# Nanobody mutations at a helix and strand site on an Lrp/AsnC regulator

The target is an Lrp/AsnC family transcriptional regulator from a Thermoprotei archaeon, possibly just one domain of it: MVEAYIHIRVETGKGPEVIKQLRALPEVKEVHPVTGPYDIIAKIEVTNTKALTELLVTKMHKIEGIRDTTTSIILD

The starting binder is a 115-residue nanobody (VHH): EVQLVESGGGLVQAGESLRLSCAASGSDLDYSYVGWYRQPPGKQREGVAAIDPEGTIDYAESVKGRFAISKANAKNTVYLQMNSLRPEDTAVYYCKVMDILATYWGQGTQVTVSS

Co-folded model of the target and the binder:
Amino acid sequence: MVEAYIHIRVETGKGPEVIKQLRALPEVKEVHPVTGPYDIIAKIEVTNTKALTELLVTKMHKIEGIRDTTTSIILD
Amino acid sequence: EVQLVESGGGLVQAGESLRLSCAASGSDLDYSYVGWYRQPPGKQREGVAAIDPEGTIDYAESVKGRFAISKANAKNTVYLQMNSLRPEDTAVYYCKVMDILATYWGQGTQVTVSS
Repeated sequence: MVEAYIHIRVETGKGPEVIKQLRALPEVKEVHPVTGPYDIIAKIEVTNTKALTELLVTKMHKIEGIRDTTTSIILD
Repeated sequence: EVQLVESGGGLVQAGESLRLSCAASGSDLDYSYVGWYRQPPGKQREGVAAIDPEGTIDYAESVKGRFAISKANAKNTVYLQMNSLRPEDTAVYYCKVMDILATYWGQGTQVTVSS
């Protein structure tokens, strides 16, 4: 079981649609709009590192409006 | 540290071709989303072409049939072949790589197509 926070920056005006699409993914357990240098934080749970790569690199980039991502893998 | 080195931009006449290259270090393109984006003058950055790790290729409708994305995994390099260039293809072209840690952008290379 791998857990991570994904910090997401979105294109102007795309936040609500990106949140909706993130919440539709089964791996995504929490999605919140946030203040600071990022627009959205998502908490994800996947079975292993291969599944993490598939979520981030294959599934999430298909969501229109995501500009940038940064992954923080939970170590405890 | 991930580094993306873009090359191949320049000034060309309409109808000519260019090939862009993006050499990556610090990230294995076999396991990354890789793509080309462009920012035309006065407009937002837009997607042009991309390859995901499964080998699925997507093109923007405006470049289909004229542009071809490819990668050479042994060289950790992605290419964009741009044929039949039009003045509306004028833009700064950016390489994008997305791995499990982050999204990375190159510094951009200018493509200018004169009539």

The site combines a helical surface, including target T53, L56, V57 and H61, with a strand running from R67 to T71. The nanobody's CDR3 lies along that strand, with L101 and T103 making backbone hydrogen bonds to target T71 and T69, much as neighboring strands do in a β-sheet. On the helical side, binder I100 rests against T53 and L56, Y33 against V57 and H61, and P53 against V57. In the framework, W105 hydrogen bonds to target D68, while R45 sits near the like charge of target R67.

All structures and outcomes here are computed, and none has been checked by experiment. Each design is built from the best one so far, the working design, and compared with it. Numbering runs sequentially along each chain and follows no antibody scheme.

## S32A and D52R

This pair scores below the starting design. Binder S32 in CDR1 only grazes target V57, and D52 in CDR2 only grazes T58. After the mutations the nanobody cannot be placed reliably, so there are no new contacts to compare. Losing a hydroxyl might disturb CDR1, or the long, positive arginine might suit the site less well than aspartate. The two effects cannot be separated, and neither mutation is kept.

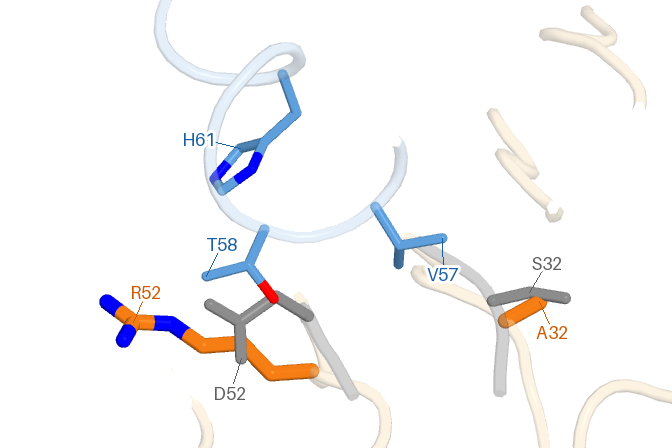
Binder mutations S32A and D52R near target V57, T58 and H61, with old side chains in gray, new ones in orange and target residues in blue. In every panel, a dashed line is a polar contact in that particular model; only those that persist from model to model count as bonds in the text.

## D52Q and L101P

Together, these underperform by a wide margin in silico. Glutamine removes the negative charge beside target T58, while proline replaces a CDR3 residue whose backbone bonds to target T71. No dependable binding geometry emerges. Proline is the natural suspect because it has no backbone NH to donate and fits poorly into a regular strand, although D52Q may also contribute. The starting sequence remains the working design.

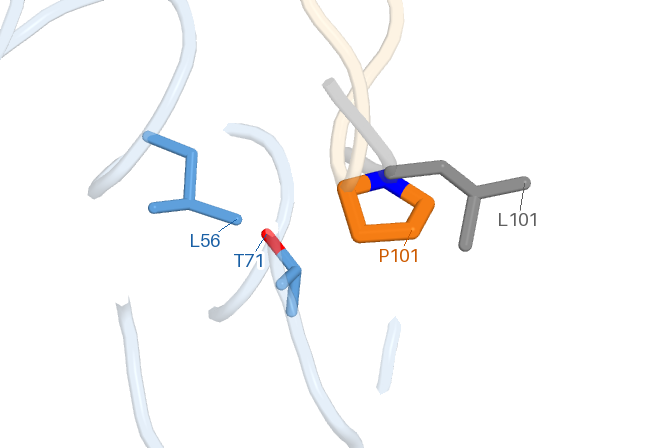
L101P beside target L56 and T71, with the variant laid onto the earlier design's pose.

## Y33H and L101M

The design scores about level with the working design. In CDR1, Y33 lies against target V57 and H61. The smaller histidine gives up V57 but stays against H61 and adds a hydrogen bond to it, which may be a roughly even trade. M101 retains the backbone bond to target T71, as expected for a contact that does not depend on the leucine side chain. Neither is carried forward.

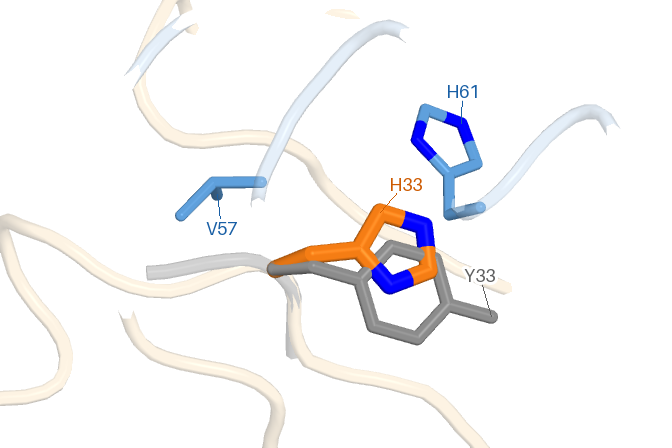
Binder Y33H next to target V57 and H61.

## I100V

Trimming this CDR3 side chain by one carbon makes no real difference in silico. Isoleucine touches target T53 and L56, whereas valine touches L52 and L56, and both keep a hydrogen bond between their backbone and T71. The patch seems to accept either branched hydrophobic residue. The working design keeps isoleucine.

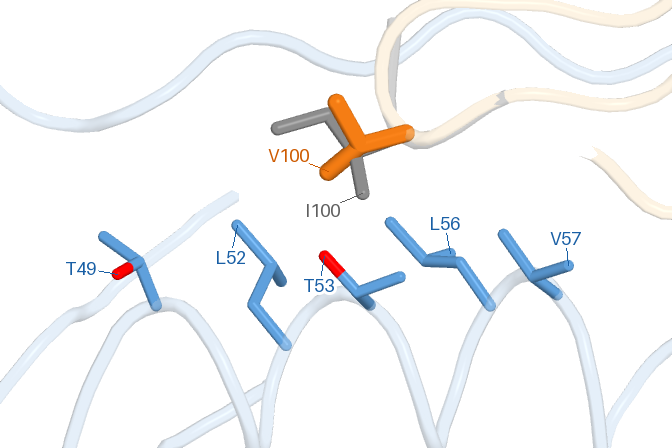
Binder I100V with target T49, L52, T53, L56 and V57.

## P53T and K96W

This combination underperforms the working design in silico. Binder P53 had been resting on target V57, while K96, at the base of CDR3, had no consistent partner on the target. The mutant's position is too uncertain to read contacts from. Threonine frees a backbone that proline had restrained, and tryptophan puts a bulky ring in place of a flexible, charged chain. Either could be responsible, and both are dropped.

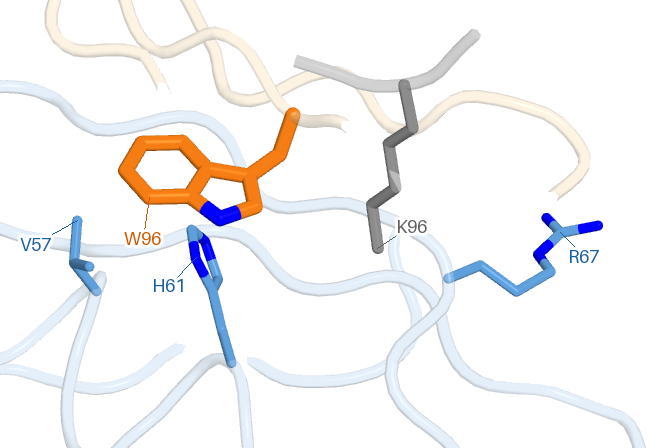
Binder K96W with target V57, H61 and R67.

## L101Y and A102N

These neighboring CDR3 mutations score neither above nor below the working design to any meaningful degree. Y101 makes the same backbone bond to target T71 as leucine, so an aromatic ring can be accommodated here. A102 only brushes target T69 and T70, and asparagine forms a hydrogen bond to T70. That brings no evident gain, perhaps because an exposed polar group bonds about as well to water. The pair is not kept.

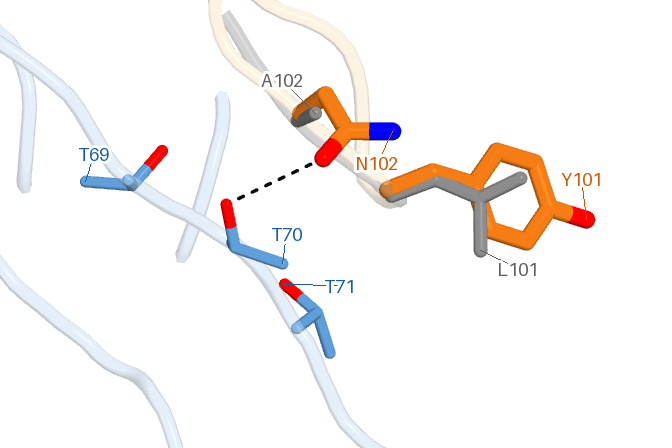
Binder L101Y and A102N along target T69, T70 and T71.

## Y33Q and L101F

The result is a tie with the working design. Q33 preserves the tyrosine's contacts with target V57 and H61 and adds a hydrogen bond to H61, while F101 keeps the backbone bond to T71. Position 33 apparently does not need a ring. At 101, methionine, tyrosine and phenylalanine have all maintained the strand pairing, which suggests that the main chain matters most there. The working design is unchanged.

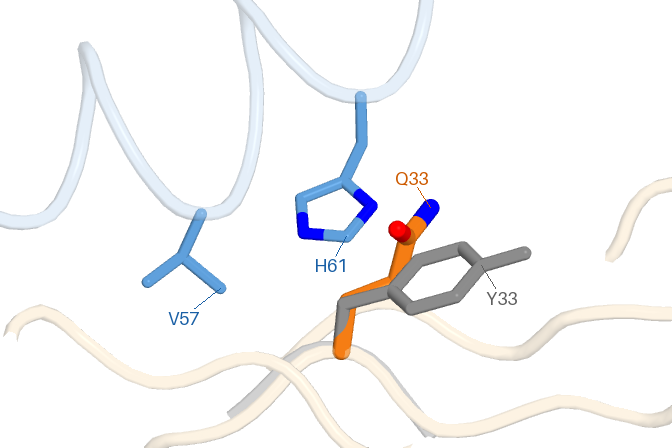
Binder Y33Q beside target V57 and H61.

## Y31N and P53S

In silico, this pair performs much like the working design. Binder residue 31 in CDR1 skims target T53 and V57 whether it is tyrosine or asparagine, and S53 sits against V57 as proline did. The proline ring is therefore dispensable in this combination, with another small side chain filling its place. Neither mutation is adopted.

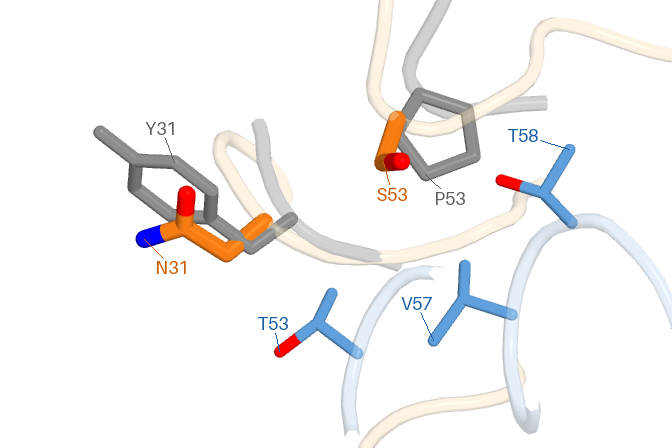
Binder Y31N and P53S near target T53, V57 and T58.

## T56S and A102R

This design also scores on a par with the working design. Binder position 56 in CDR2 has no lasting target contact as either threonine or serine. R102 lies against target T70 more substantially than alanine did, and framework Q44 picks up a hydrogen bond to the backbone of target T12. These extra contacts do not translate into a better prediction, so the starting sequence stays in place.

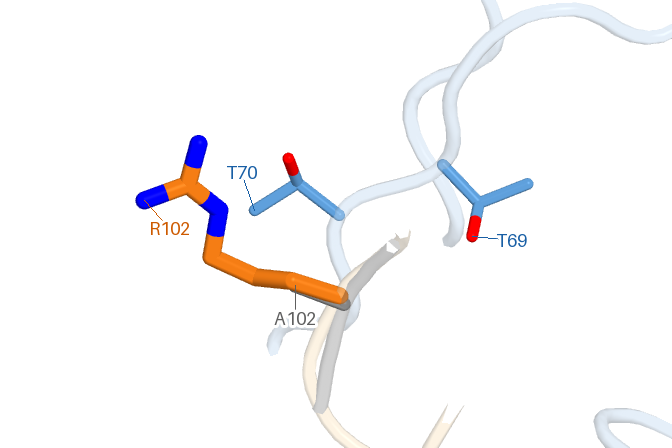
Binder A102R beside target T69 and T70.

## Y33K

Lysine at 33 outperforms the working design in silico. Where tyrosine lay against target V57 and H61, K33 hydrogen bonds to the H61 backbone. Its long chain ends in an amino group well suited to reaching a carbonyl oxygen. Histidine and glutamine also bonded to H61 in their paired designs without a gain, so the backbone contact may be the useful distinction.

The interface changes elsewhere too. Binder D52 and E54 form salt bridges with target K62, and K96 bonds to the backbone of target R67. T103 loses a hydrogen bond to T69 but keeps its backbone pairing. The mutation is responsible for the improvement, though the benefit may come through this wider adjustment. Y33K joins the working design.

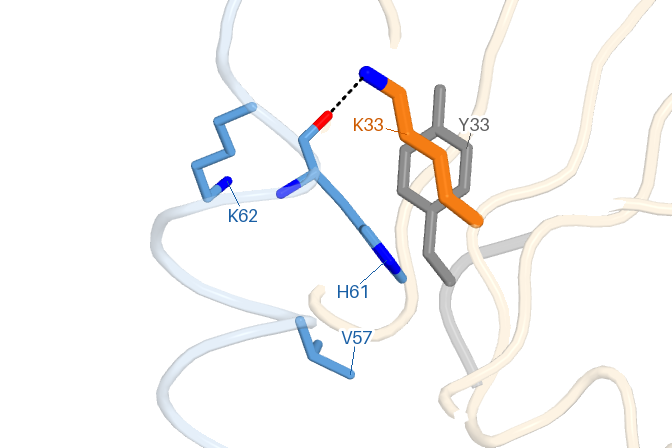
Binder Y33K with target V57, H61 and K62.

## I100V with K33 in place

On the new background, valine scores about the same as isoleucine. Both contact target T53 and L56, and both hold the backbone hydrogen bond to T71. The extra carbon again seems to matter little, and I100 stays.

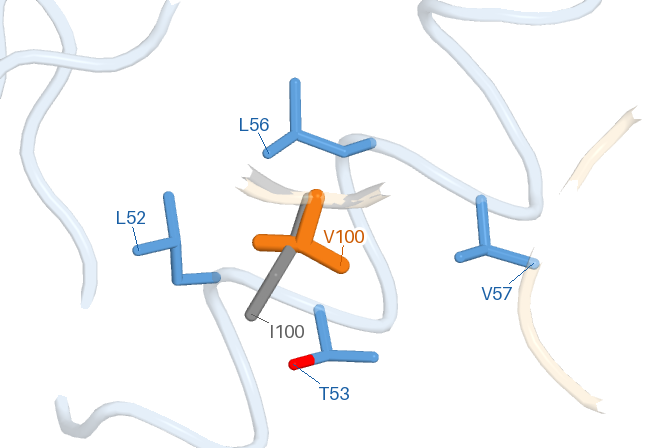
Binder I100V with target L52, T53, L56 and V57.

## Y31H and D99L

The pair scores above the working design. H31 makes only glancing contact with target V57, just like the tyrosine. In CDR3, D99 lightly touches target H61, and leucine lightly touches both H61 and T69. Nearby, binder L101 now rests against T71, while D52 loses its salt bridge to K62.

These direct contacts are too slight to explain the result. Removing a charge from the edge of the interface could help CDR3 settle against the strand, but that is an inference, and neither mutation is tested alone. Both are carried forward alongside K33.

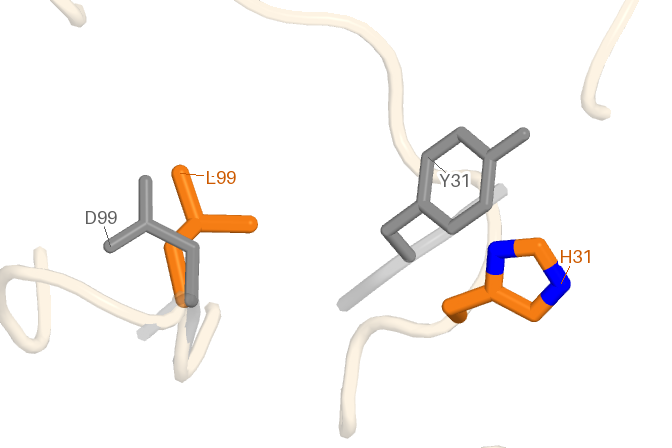
Binder Y31H and D99L, with no target residue close enough to be drawn.

## K33V and L99I

This design scores far below the working design. K33 had been bonding to the backbone of target H61, and L99 had been at the fringe of H61 and T69. With valine and isoleucine there, no trustworthy complex is predicted. Valine has neither the reach nor the donor group to replace lysine, which is a plausible cause. Isoleucine branches closer to the backbone than leucine and could also disturb CDR3. Both are rejected.

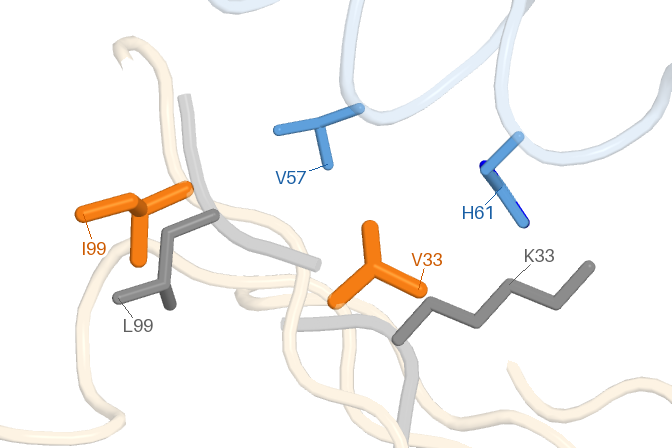
Binder K33V and L99I with target V57 and H61.

## A102L

On its own, A102L underperforms heavily in silico. Alanine makes only light contact with target T69 and T70, and the leucine variant has no well-defined placement on the target. Size alone is a poor explanation, since asparagine and arginine were tolerated here. A branched nonpolar side chain may suit this threonine-rich surface less well, though those polar residues were tried in pairs and before K33, H31 and L99 arrived. Alanine is retained.

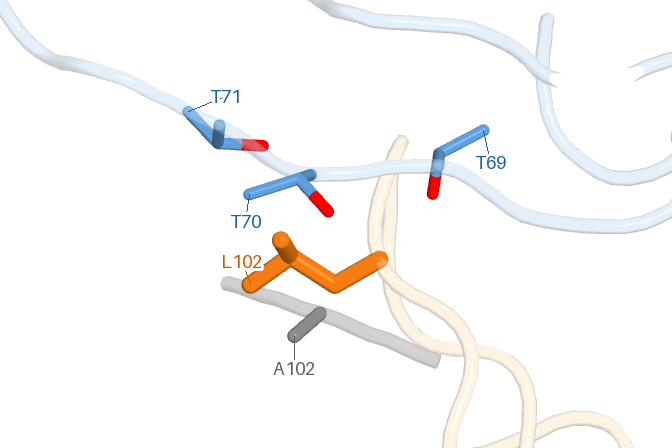
A102L beside target T69, T70 and T71, with the variant laid onto the earlier design's pose.

## P53M

Methionine here scores far below the working design. Binder P53 sits against target V57, and after the mutation the model no longer settles on a convincing arrangement. Serine was tolerated in an earlier pair, while the design containing threonine fell behind. Limited room beside the helix would fit all of these results, although only methionine is tested alone. Proline stays.

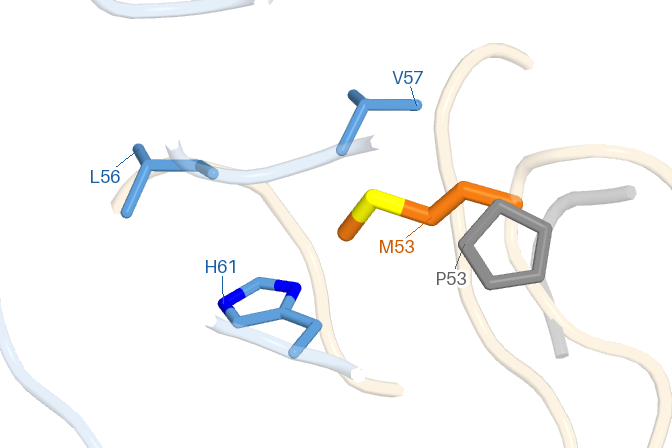
Binder P53M near target L56, V57 and H61.

## E54D and I100V

These two mutations outperform the working design in silico. D54 in CDR2 keeps the salt bridge to target K62 with a shorter side chain. V100 holds on to T53 and the backbone bond to T71, but no longer lies against L56.

Since I100V alone was neutral on earlier backgrounds, the gain may come from E54D or from the combination. Aspartate has less flexibility to lose on forming a salt bridge, but the contacts themselves do not show why the pair helps. Both are kept.

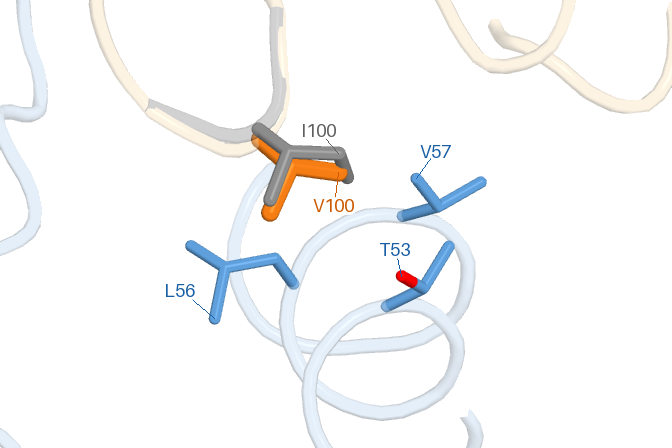
Binder I100V beside target T53, L56 and V57.

## The resulting nanobody

The best design carries Y31H, Y33K, E54D, D99L and I100V: EVQLVESGGGLVQAGESLRLSCAASGSDLDHSKVGWYRQPPGKQREGVAAIDPDGTIDYAESVKGRFAISKANAKNTVYLQMNSLRPEDTAVYYCKVMLVLATYWGQGTQVTVSS

It scores far above the starting design, and its interface is predicted with confidence. In this model, framework Y37 also hydrogen bonds to target E11, and W105 lies against R67 while bonding to D68. Binder R45 is still near the like charge of target R67, an arrangement that no mutation tests.

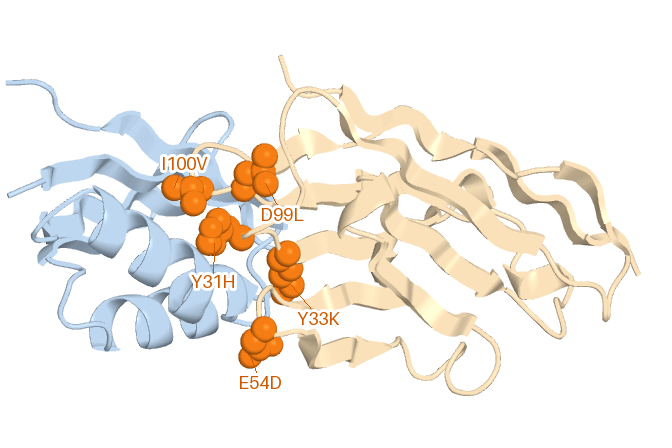
The whole final complex, with the target in pale blue, the binder in pale orange and side chains that differ from the start as orange spheres.

## What this target wants from a binder

The predictions favor a CDR3 that pairs with the target strand, with binder 101 and 103 making backbone bonds to T71 and T69. Position 101 accepts several large side chains, and either isoleucine or valine serves at 100 against the helix. Binder M98 lies against target H61 and D68, and K96 bonds to the R67 backbone, so both are sensible to retain.

Along the helix, the models favor lysine at binder 33 to reach the H61 backbone, a compact residue at 53 against V57, and an acidic residue at 54 facing K62. Aspartate at 54 is supported only together with V100, just as leucine at 99 is supported only together with H31.

The clearest substitutions to avoid are methionine at 53 and leucine at 102, each strongly disfavored on its own. Proline at 101, valine at 33, tryptophan at 96 and replacements for D52 are also suspect, though each appears only in paired mutations. Extra contacts at 102 bring no predicted benefit in the designs tried, so the models favor leaving alanine there and preserving the backbone pairing on either side.